A leucine on a helix of the target, the Ribonuclease P protein component, offered a hydrophobic foothold in a site otherwise rich in lysine, arginine and asparagine. The binder was a nanobody (VHH), numbered here sequentially along its chain, as is the target. Every complex described was a computed model, and every binding outcome was predicted from such models rather than measured.

Target sequence: MQVLSKRSEFLAAARARRQGSKGMMVQGRNRGDGDGTRVGFTCSKKVGNAVARNRAKRRLREVARIVLPSHGKPGWDYVLIGRATETALRPFEQLQGDLIHALKKIHNAPRRKD

Starting nanobody: EVQLVESGGGLVQPGGSLRLSCAASGRTFSIYIVAWYRQAPGKGRELVAGINNQGITLYADSVKGRFTISRDNAKNTLYLQMNSLRPEDTAVYYCVALGPSGGDDDDYGGDVHDYWGQGTLVTVSS

Predicted starting complex, target first:
Amino acid sequence: MQVLSKRSEFLAAARARRQGSKGMMVQGRNRGDGDGTRVGFTCSKKVGNAVARNRAKRRLREVARIVLPSHGKPGWDYVLIGRATETALRPFEQLQGDLIHALKKIHNAPRRKD
Amino acid sequence: EVQLVESGGGLVQPGGSLRLSCAASGRTFSIYIVAWYRQAPGKGRELVAGINNQGITLYADSVKGRFTISRDNAKNTLYLQMNSLRPEDTAVYYCVALGPSGGDDDDYGGDVHDYWGQGTLVTVSS
């Protein structure tokens, strides 16, 4: 599973579908190509200081590693966005459920022309 | 390193109140997310409440509206005010300072550990 690193990839995902949850915000974009699933992670200064952001980001990476093989789709980009306090502390199984739920909503949303 | 010592536990009747305190020593307390966990007999540890370095709080659904977490960084102290106590709140309560954990393999030196107190027992008699 490839990790997003380019600003343009994050910007494209930010314009696509999104679904919030207690533990994270998820953006999802169908590239339309059929290549592998890709994922990015964002923890801004709103999440906290460096210690808090590092903890939150590591937890998001681990949730993605567990959930996306079964629940992500080929040809899709996802961006997982941390939330203050909640991403760092929410019980790990609930954080996984947040991602599973968000993916279902993003994948089942009606297609938009834009 | 951080050392944490809890106090304020005890026996209380249902509907009563207790205030737990956690005194921290060692490294600067203010940079950590700090939290209260509890472990009831026969159960695993569960998050009760947490507070980050900017004061943003989180509560388990089971305690929301009844418990209040706060921190005083000048005194290196974490508090838990527990109101409307119920028998199911009976547990050992732990104060925790949370480091940057998670992922596979951060073998960097530095402060990747969570620091735990020894716990304080709260018993709510039915």
């Amino acid at each position: 599973m490839q990790v997003l690193s380019k600003r343009s990839e994050f910007l494209a995902a930010a314009r696509a579908r999104r679904q919030g949850s207690k533990g994270m915000m998820v953006q999802g974009r169908n590239r339309g190509d059929g290549d592998g699933t890709r994922v990015g992670f964002t923890c801004s200064k709103k999440v906290g200081n460096a210690v808090a952001r590092n903890r939150a980001k590591r937890r998001l990476r681990e949730v993605a590693r567990i959930v996306l093989p079964s629940h992500g789709k080929p040809g899709w980009d996802y961006v997982l966005i941390g939330r203050a306090t909640e991403t760092a502390l929410r019980p790990f199984e609930q954080l996984q459920g947040d991602l599973i739920h968000a993916l279902k909503k993003i994948h089942n949303a009606p297609r938009r022309k834009d | 390193e951080v050392q944490l010592v809890e106090s304020g536990g005890g026996l209380v009747q249902p509907g009563g109140s207790l205030r737990l305190s956690c005194a921290a020593s060692g490294r600067t307390f203010s940079i950590y997310i700090v939290a209260w966990y509890r472990q009831a007999p026969g159960k695993g540890r569960e998050l009760v409440a947490g507070i980050n370095n900017q004061g943003i709080t989180l509560y388990a659904d089971s305690v929301k509206g009844r418990f209040t977490i706060s921190r005083d960084n000048a005194k290196n102290t974490l508090y838990l005010q527990m109101n409307s106590l119920r028998p199911e709140d009976t547990a050992v309560y732990y104060c925790v300072a949370l480091g940057p954990s998670g992922g596979d393999d951060d073998d960097y030196g530095g402060d990747v550990h969570d620091y735990w107190g020894q716990g304080t027992l709260v018993t709510v008699s039915s």

That leucine, target Leu89, initially lay against binder Ile33 in CDR1, Leu47 in the framework and Leu98 in CDR3. CDR2 met target Asn49 and Ala84 to Glu86, while binder Asp61 and Asp114 formed salt bridges with target Lys22 and Arg55, respectively. Each mutant carried a substitution in the binder and was compared with the template, meaning the best design up to that point.

The mutant p.Pro100Tyr replaced a CDR3 proline that rested on target Asn54. It was predicted to bind more weakly than the template. No reliable pose emerged, so it is only an inference that the loop needed proline's rigidity.

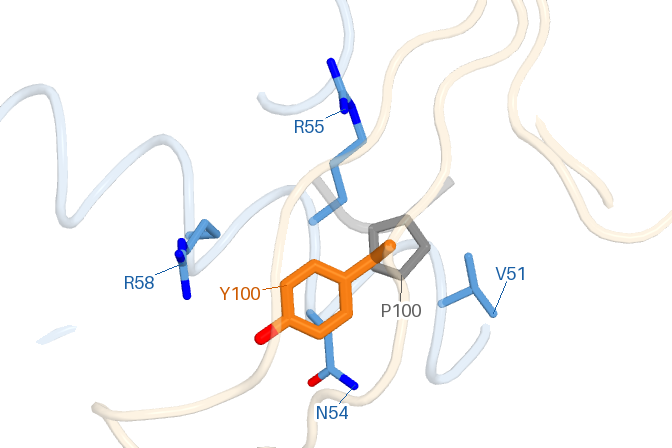
The p.Pro100Tyr substitution, old side chain gray and new one orange, with target Val51, Asn54, Arg55 and Arg58 in blue. Dashes in these pictures mark polar contacts in a single prediction; the text counts only contacts that most of the models share.

In CDR2, p.Leu58Asn changed a leucine lying against target Thr85 and Glu86. This mutant ranked lower and could not be placed with confidence. A small polar amide probably covered that surface less well than a hydrophobic chain.

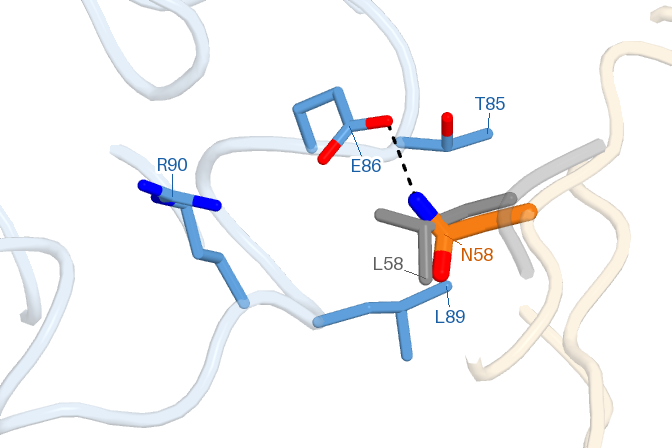
The p.Leu58Asn substitution beside target Thr85, Glu86, Leu89 and Arg90.

With p.Leu98Phe, an aromatic ring replaced the CDR3 leucine touching target Arg55 and Leu89. The mutant scored above the template and took its place. Phe98 kept both partners, but the pose shifted: target Arg55 gained packing from binder Val112 while losing its hydrogen bonds to binder Gly99 and Ser101 and its salt bridge to binder Asp114. Broader packing against the arginine and leucine apparently outweighed those polar contacts.

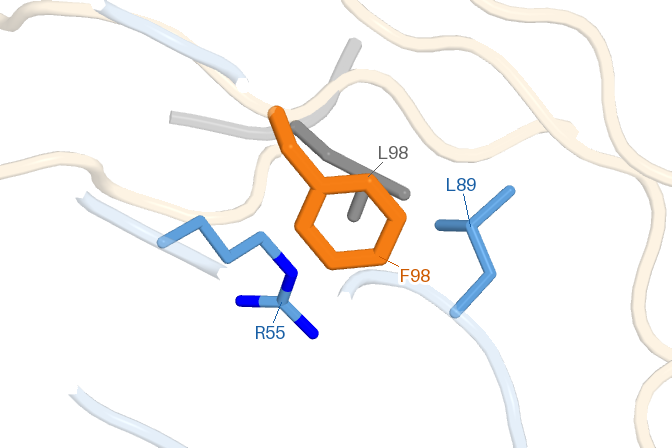
The p.Leu98Phe substitution with target Arg55 and Leu89.

Binder Ala35 in CDR1 now packed against target Leu89, and p.Ala35Ser gave it a hydroxyl. Predicted binding was much weaker, with no dependable pose. Burying a polar group beside a leucine may have cost hydration without supplying a hydrogen bond in return.

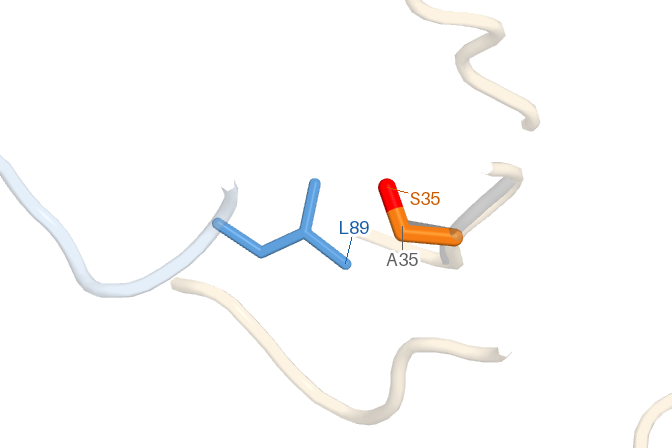
The p.Ala35Ser mutant laid onto the template's pose, near target Leu89.

The substitution p.Ala35Leu put a larger hydrophobic group at the same contact with target Leu89. It ranked far lower. The model gave no trustworthy placement, but crowding was a plausible cause, since matching chemistry helps only where there is room.

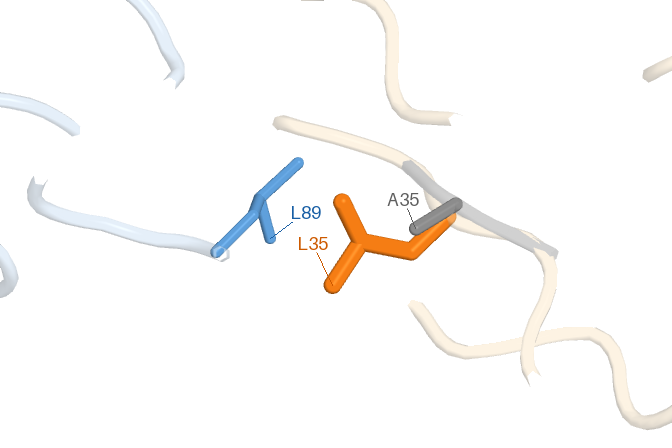
The p.Ala35Leu mutant overlaid on the template's pose, with target Leu89.

In p.Gly99Phe, a CDR3 glycine that only grazed target Val51 acquired a ring. The mutant scored below the template, and its pose was uncertain. Glycine permits backbone angles that other residues resist, and the loop may have relied on them.

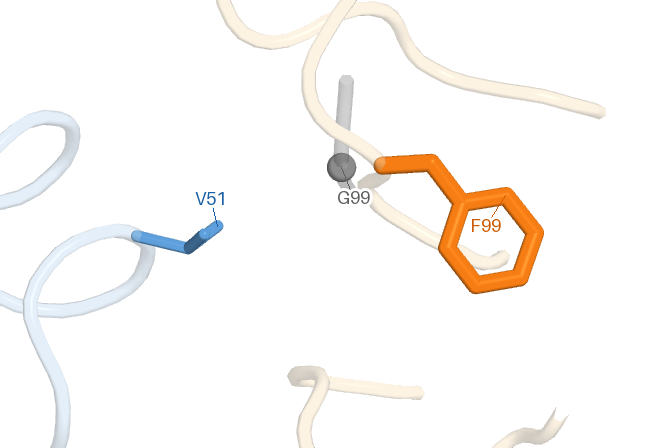
The p.Gly99Phe substitution near target Val51.

Next door, p.Pro100Leu replaced the proline, which in this template leaned on target Val51. The mutant was predicted to bind much more weakly and found no convincing pose. As with tyrosine, the likely loss was proline's restraint on the shape of CDR3.

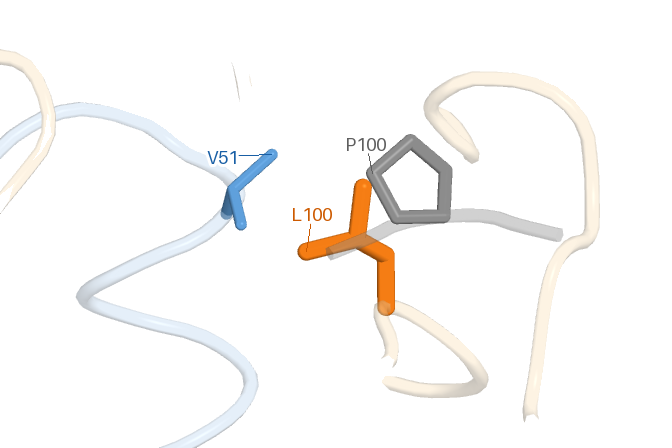
The p.Pro100Leu substitution beside target Val51.

The mutant p.Leu58Met altered the CDR2 leucine, by then in contact with target Thr85, Glu86 and Leu89. Predicted binding was much stronger, and this became the template. Met58 touched the same residues, so the contacts alone did not explain the gain. Its flexible, unbranched chain perhaps fitted more closely while keeping the hydrophobic character that asparagine lacked.

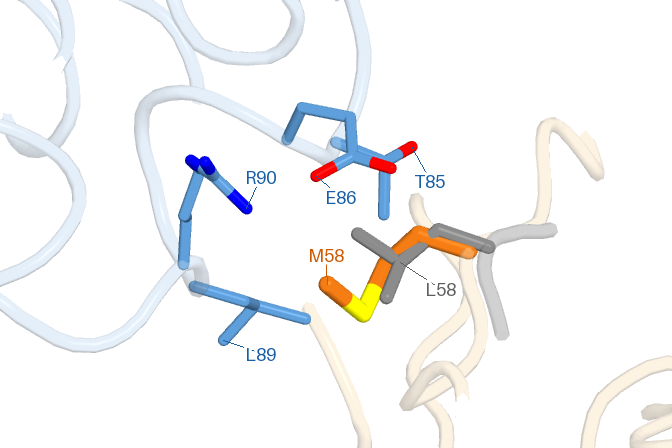
The p.Leu58Met substitution with target Thr85, Glu86, Leu89 and Arg90.

On this template, p.Ala35Ser was tried again, with the alanine now only brushing target Leu89. It scored far below the template and gave no reliable pose. With so little direct contact, the alanine may have mattered for the nanobody's own packing as well.

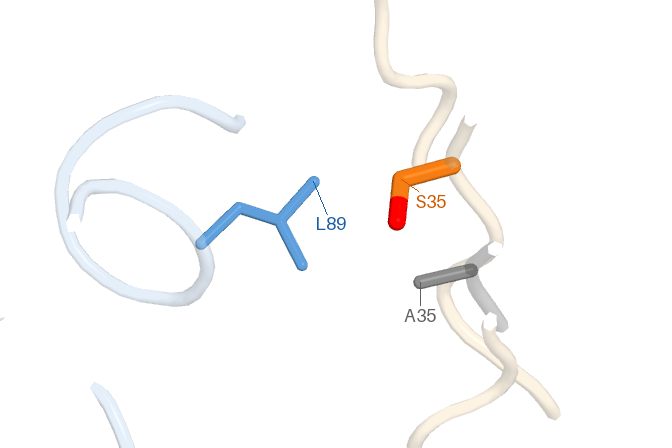
The p.Ala35Ser substitution near target Leu89.

The substitution p.Asn53Gln lengthened a CDR2 asparagine that lay against target Asn49 and hydrogen-bonded to its backbone. The mutant ranked lower. Gln53 still touched and hydrogen-bonded to that residue, but no longer through the target's backbone, suggesting that the extra methylene carried the amide past its preferred partner.

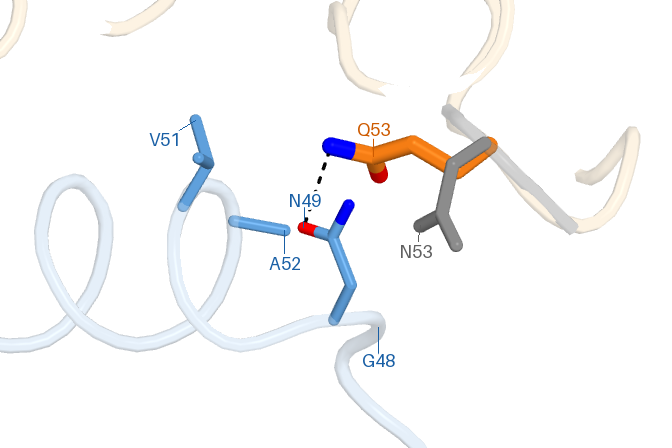
The p.Asn53Gln substitution with target Gly48, Asn49, Val51 and Ala52.

In CDR1, p.Ile33Val shortened an isoleucine that spanned target Ala52, Arg55 and Leu89. Predicted binding was far weaker. Val33 kept the alanine and leucine contacts, but both it and binder Val112 lost target Arg55, while binder Pro100 gained contact with target Val51. A single methyl group thus seemed to support the packing around the arginine.

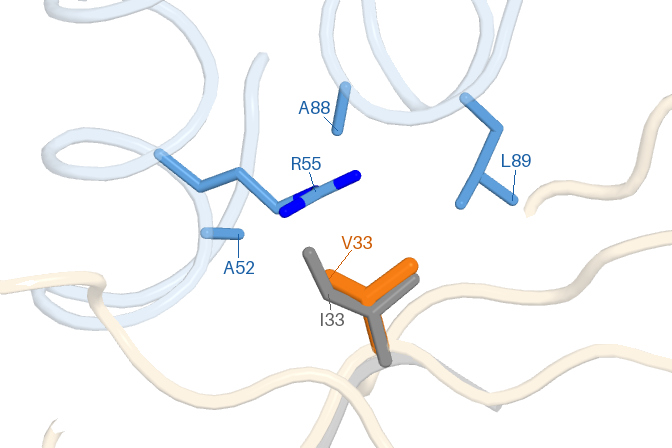
The p.Ile33Val substitution among target Ala52, Arg55, Ala88 and Leu89.

With p.Asn53Asp, the asparagine bonded to the backbone of target Asn49 became an acid of similar shape. The mutant was predicted to bind more tightly and was carried forward as the template. Asp53 preserved that bond and the packing on target Asn49, and added contact with target Gly48. Its negative charge probably suited this basic surface.

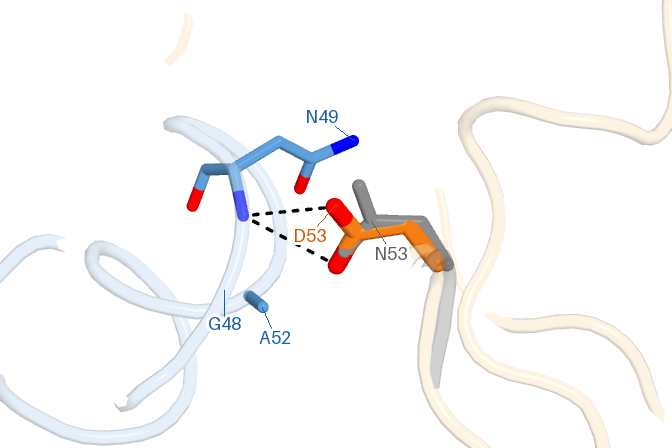
The p.Asn53Asp substitution beside target Gly48, Asn49 and Ala52.

The mutant p.Asp53Ser shortened that aspartate at target Gly48 and Asn49 and removed its charge. It ranked far lower. Ser53 made no lasting contact, and the pose shifted. Binder Ile33 lost target Arg55, and binder Asn52 and Gln54 lost hydrogen bonds to the backbone of target Val47 and Lys45, respectively. The aspartate appeared to hold its neighbours in position.

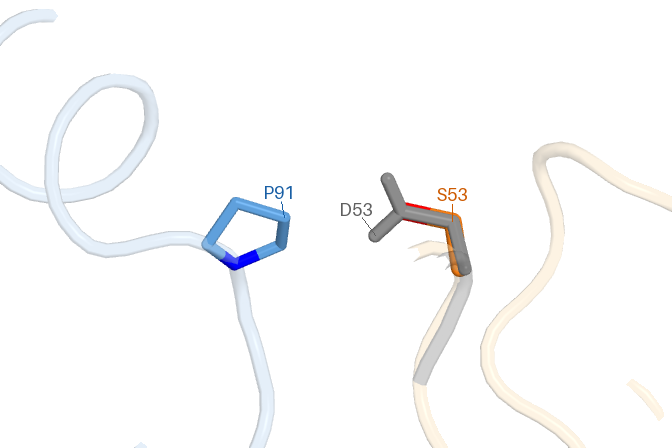
The p.Asp53Ser substitution with target Pro91, the template laid onto the mutant's pose.

Binder Ile51 in CDR2 made only glancing contact with target Thr85 and Leu89, and p.Ile51Tyr enlarged it. The mutant scored far below the template. Tyr51 touched the same residues just as lightly, leaving the result unexplained by contacts; the ring may have disturbed packing beneath the loop.

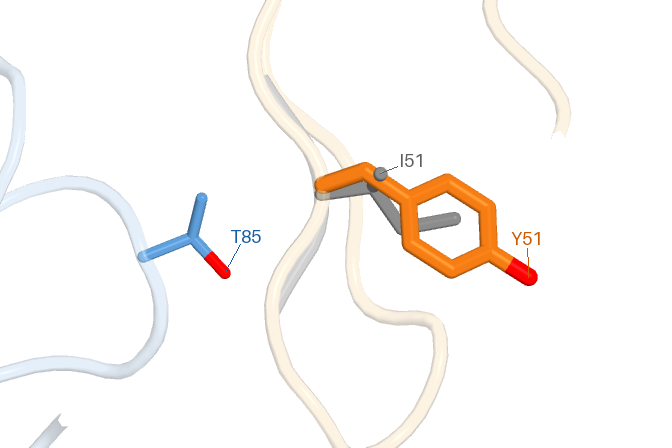
The p.Ile51Tyr substitution near target Thr85.

In CDR3, p.Gly109Leu added a side chain to a glycine with no persistent target contact. Predicted binding was much weaker, and the pose was unresolved. The glycine possibly allowed a turn that presented nearby residues to the target.

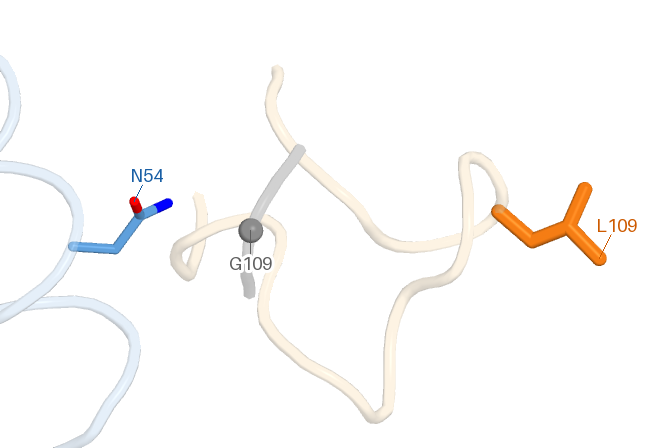
The p.Gly109Leu mutant laid onto the template's pose, with target Asn54.

The substitution p.Met58Leu restored the original residue where methionine lay across target Thr85, Glu86 and Leu89. This mutant was predicted to bind more weakly. Leu58 retained the first two contacts but lost target Leu89. Because leucine had reached it in an earlier template, methionine's advantage was more likely fit than reach alone.

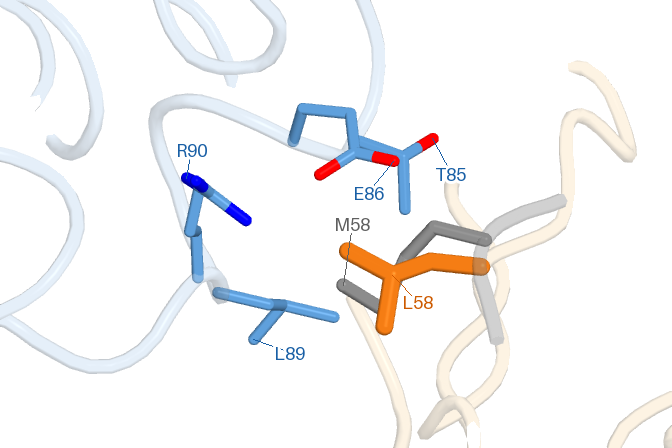
The p.Met58Leu substitution beside target Thr85, Glu86, Leu89 and Arg90.

With p.Asp53Phe, a ring replaced the aspartate that touched target Gly48 and bonded to the backbone of target Asn49. The mutant ranked far lower. Phe53 lay against both residues but lacked the hydrogen bond, and binder Ile33, Asn52 and Gln54 lost the same contacts as with serine. Packing alone seemed unable to replace a precisely placed polar group.

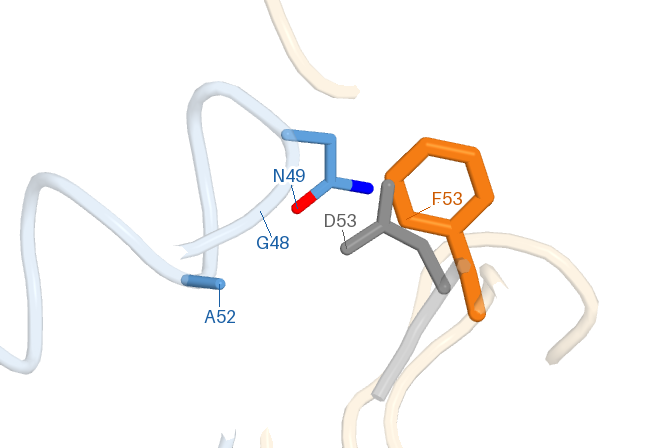
The p.Asp53Phe substitution with target Gly48, Asn49 and Ala52.

The mutant p.Gly110Arg changed a CDR3 glycine whose backbone hydrogen-bonded to target Asn54. It scored about level with the template, which was retained. The backbone of Arg110 bonded to target Arg58 instead, and that of binder Gly109 took over target Asn54. This rearrangement may have offset any cost of adding positive charge near a basic helix.

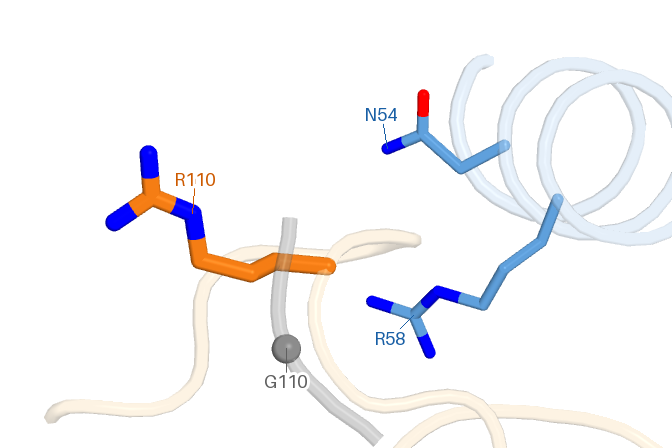
The p.Gly110Arg substitution near target Asn54 and Arg58.

In p.Ala35Tyr, a large aromatic side chain replaced the alanine that skimmed target Leu89. Predicted binding was far weaker, with no credible pose. Taken with serine and leucine, this suggested a position that needed to be both small and nonpolar.

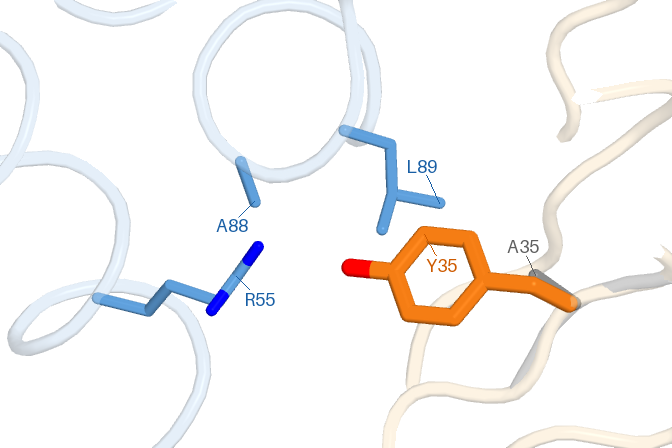
The p.Ala35Tyr mutant overlaid on the template's pose, with target Arg55, Ala88 and Leu89.

The best design overall was p.Asn53Asp+p.Leu58Met+p.Leu98Phe, which ranked far higher than the starting nanobody and had a confidently modelled interface.

Final nanobody: EVQLVESGGGLVQPGGSLRLSCAASGRTFSIYIVAWYRQAPGKGRELVAGINDQGITMYADSVKGRFTISRDNAKNTLYLQMNSLRPEDTAVYYCVAFGPSGGDDDDYGGDVHDYWGQGTLVTVSS

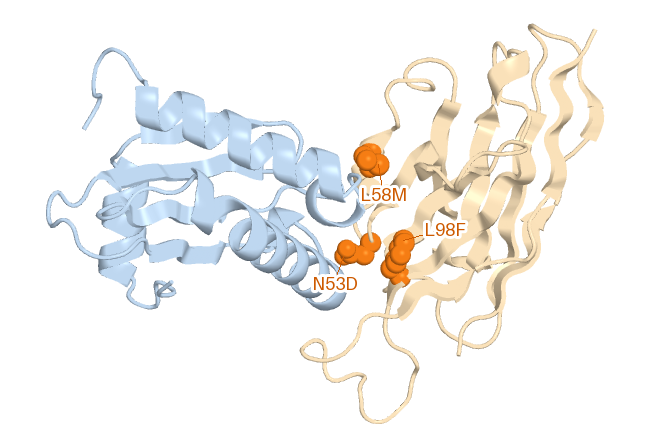
The final complex, target pale blue and binder pale orange, with side chains that differ from the start as orange spheres.

The predictions favored a hydrophobic cluster around target Leu89, built from binder Ile33, Leu47, a flexible Met58 and an aromatic Phe98, with binder Ile33, Phe98 and Val112 also packing against target Arg55. Beside it, they favored a short acid at binder position 53, bonded to the backbone of target Asn49 and flanked by binder Asn52 and Gln54, which also bonded to the target's backbone. Binder Asp61 paired with target Lys22, and binder Tyr108 covered target Ala50 and Val51, although neither was varied.

Among binder positions, the predictions argued against shortening Ile33, making Ala35 polar or larger, putting a small polar residue at 58, or giving up the backbone hydrogen bond at 53. They also disfavored bulky replacements for Ile51, Gly99, Pro100 and Gly109, residues that touched the target little or not at all but probably shaped the loops that did.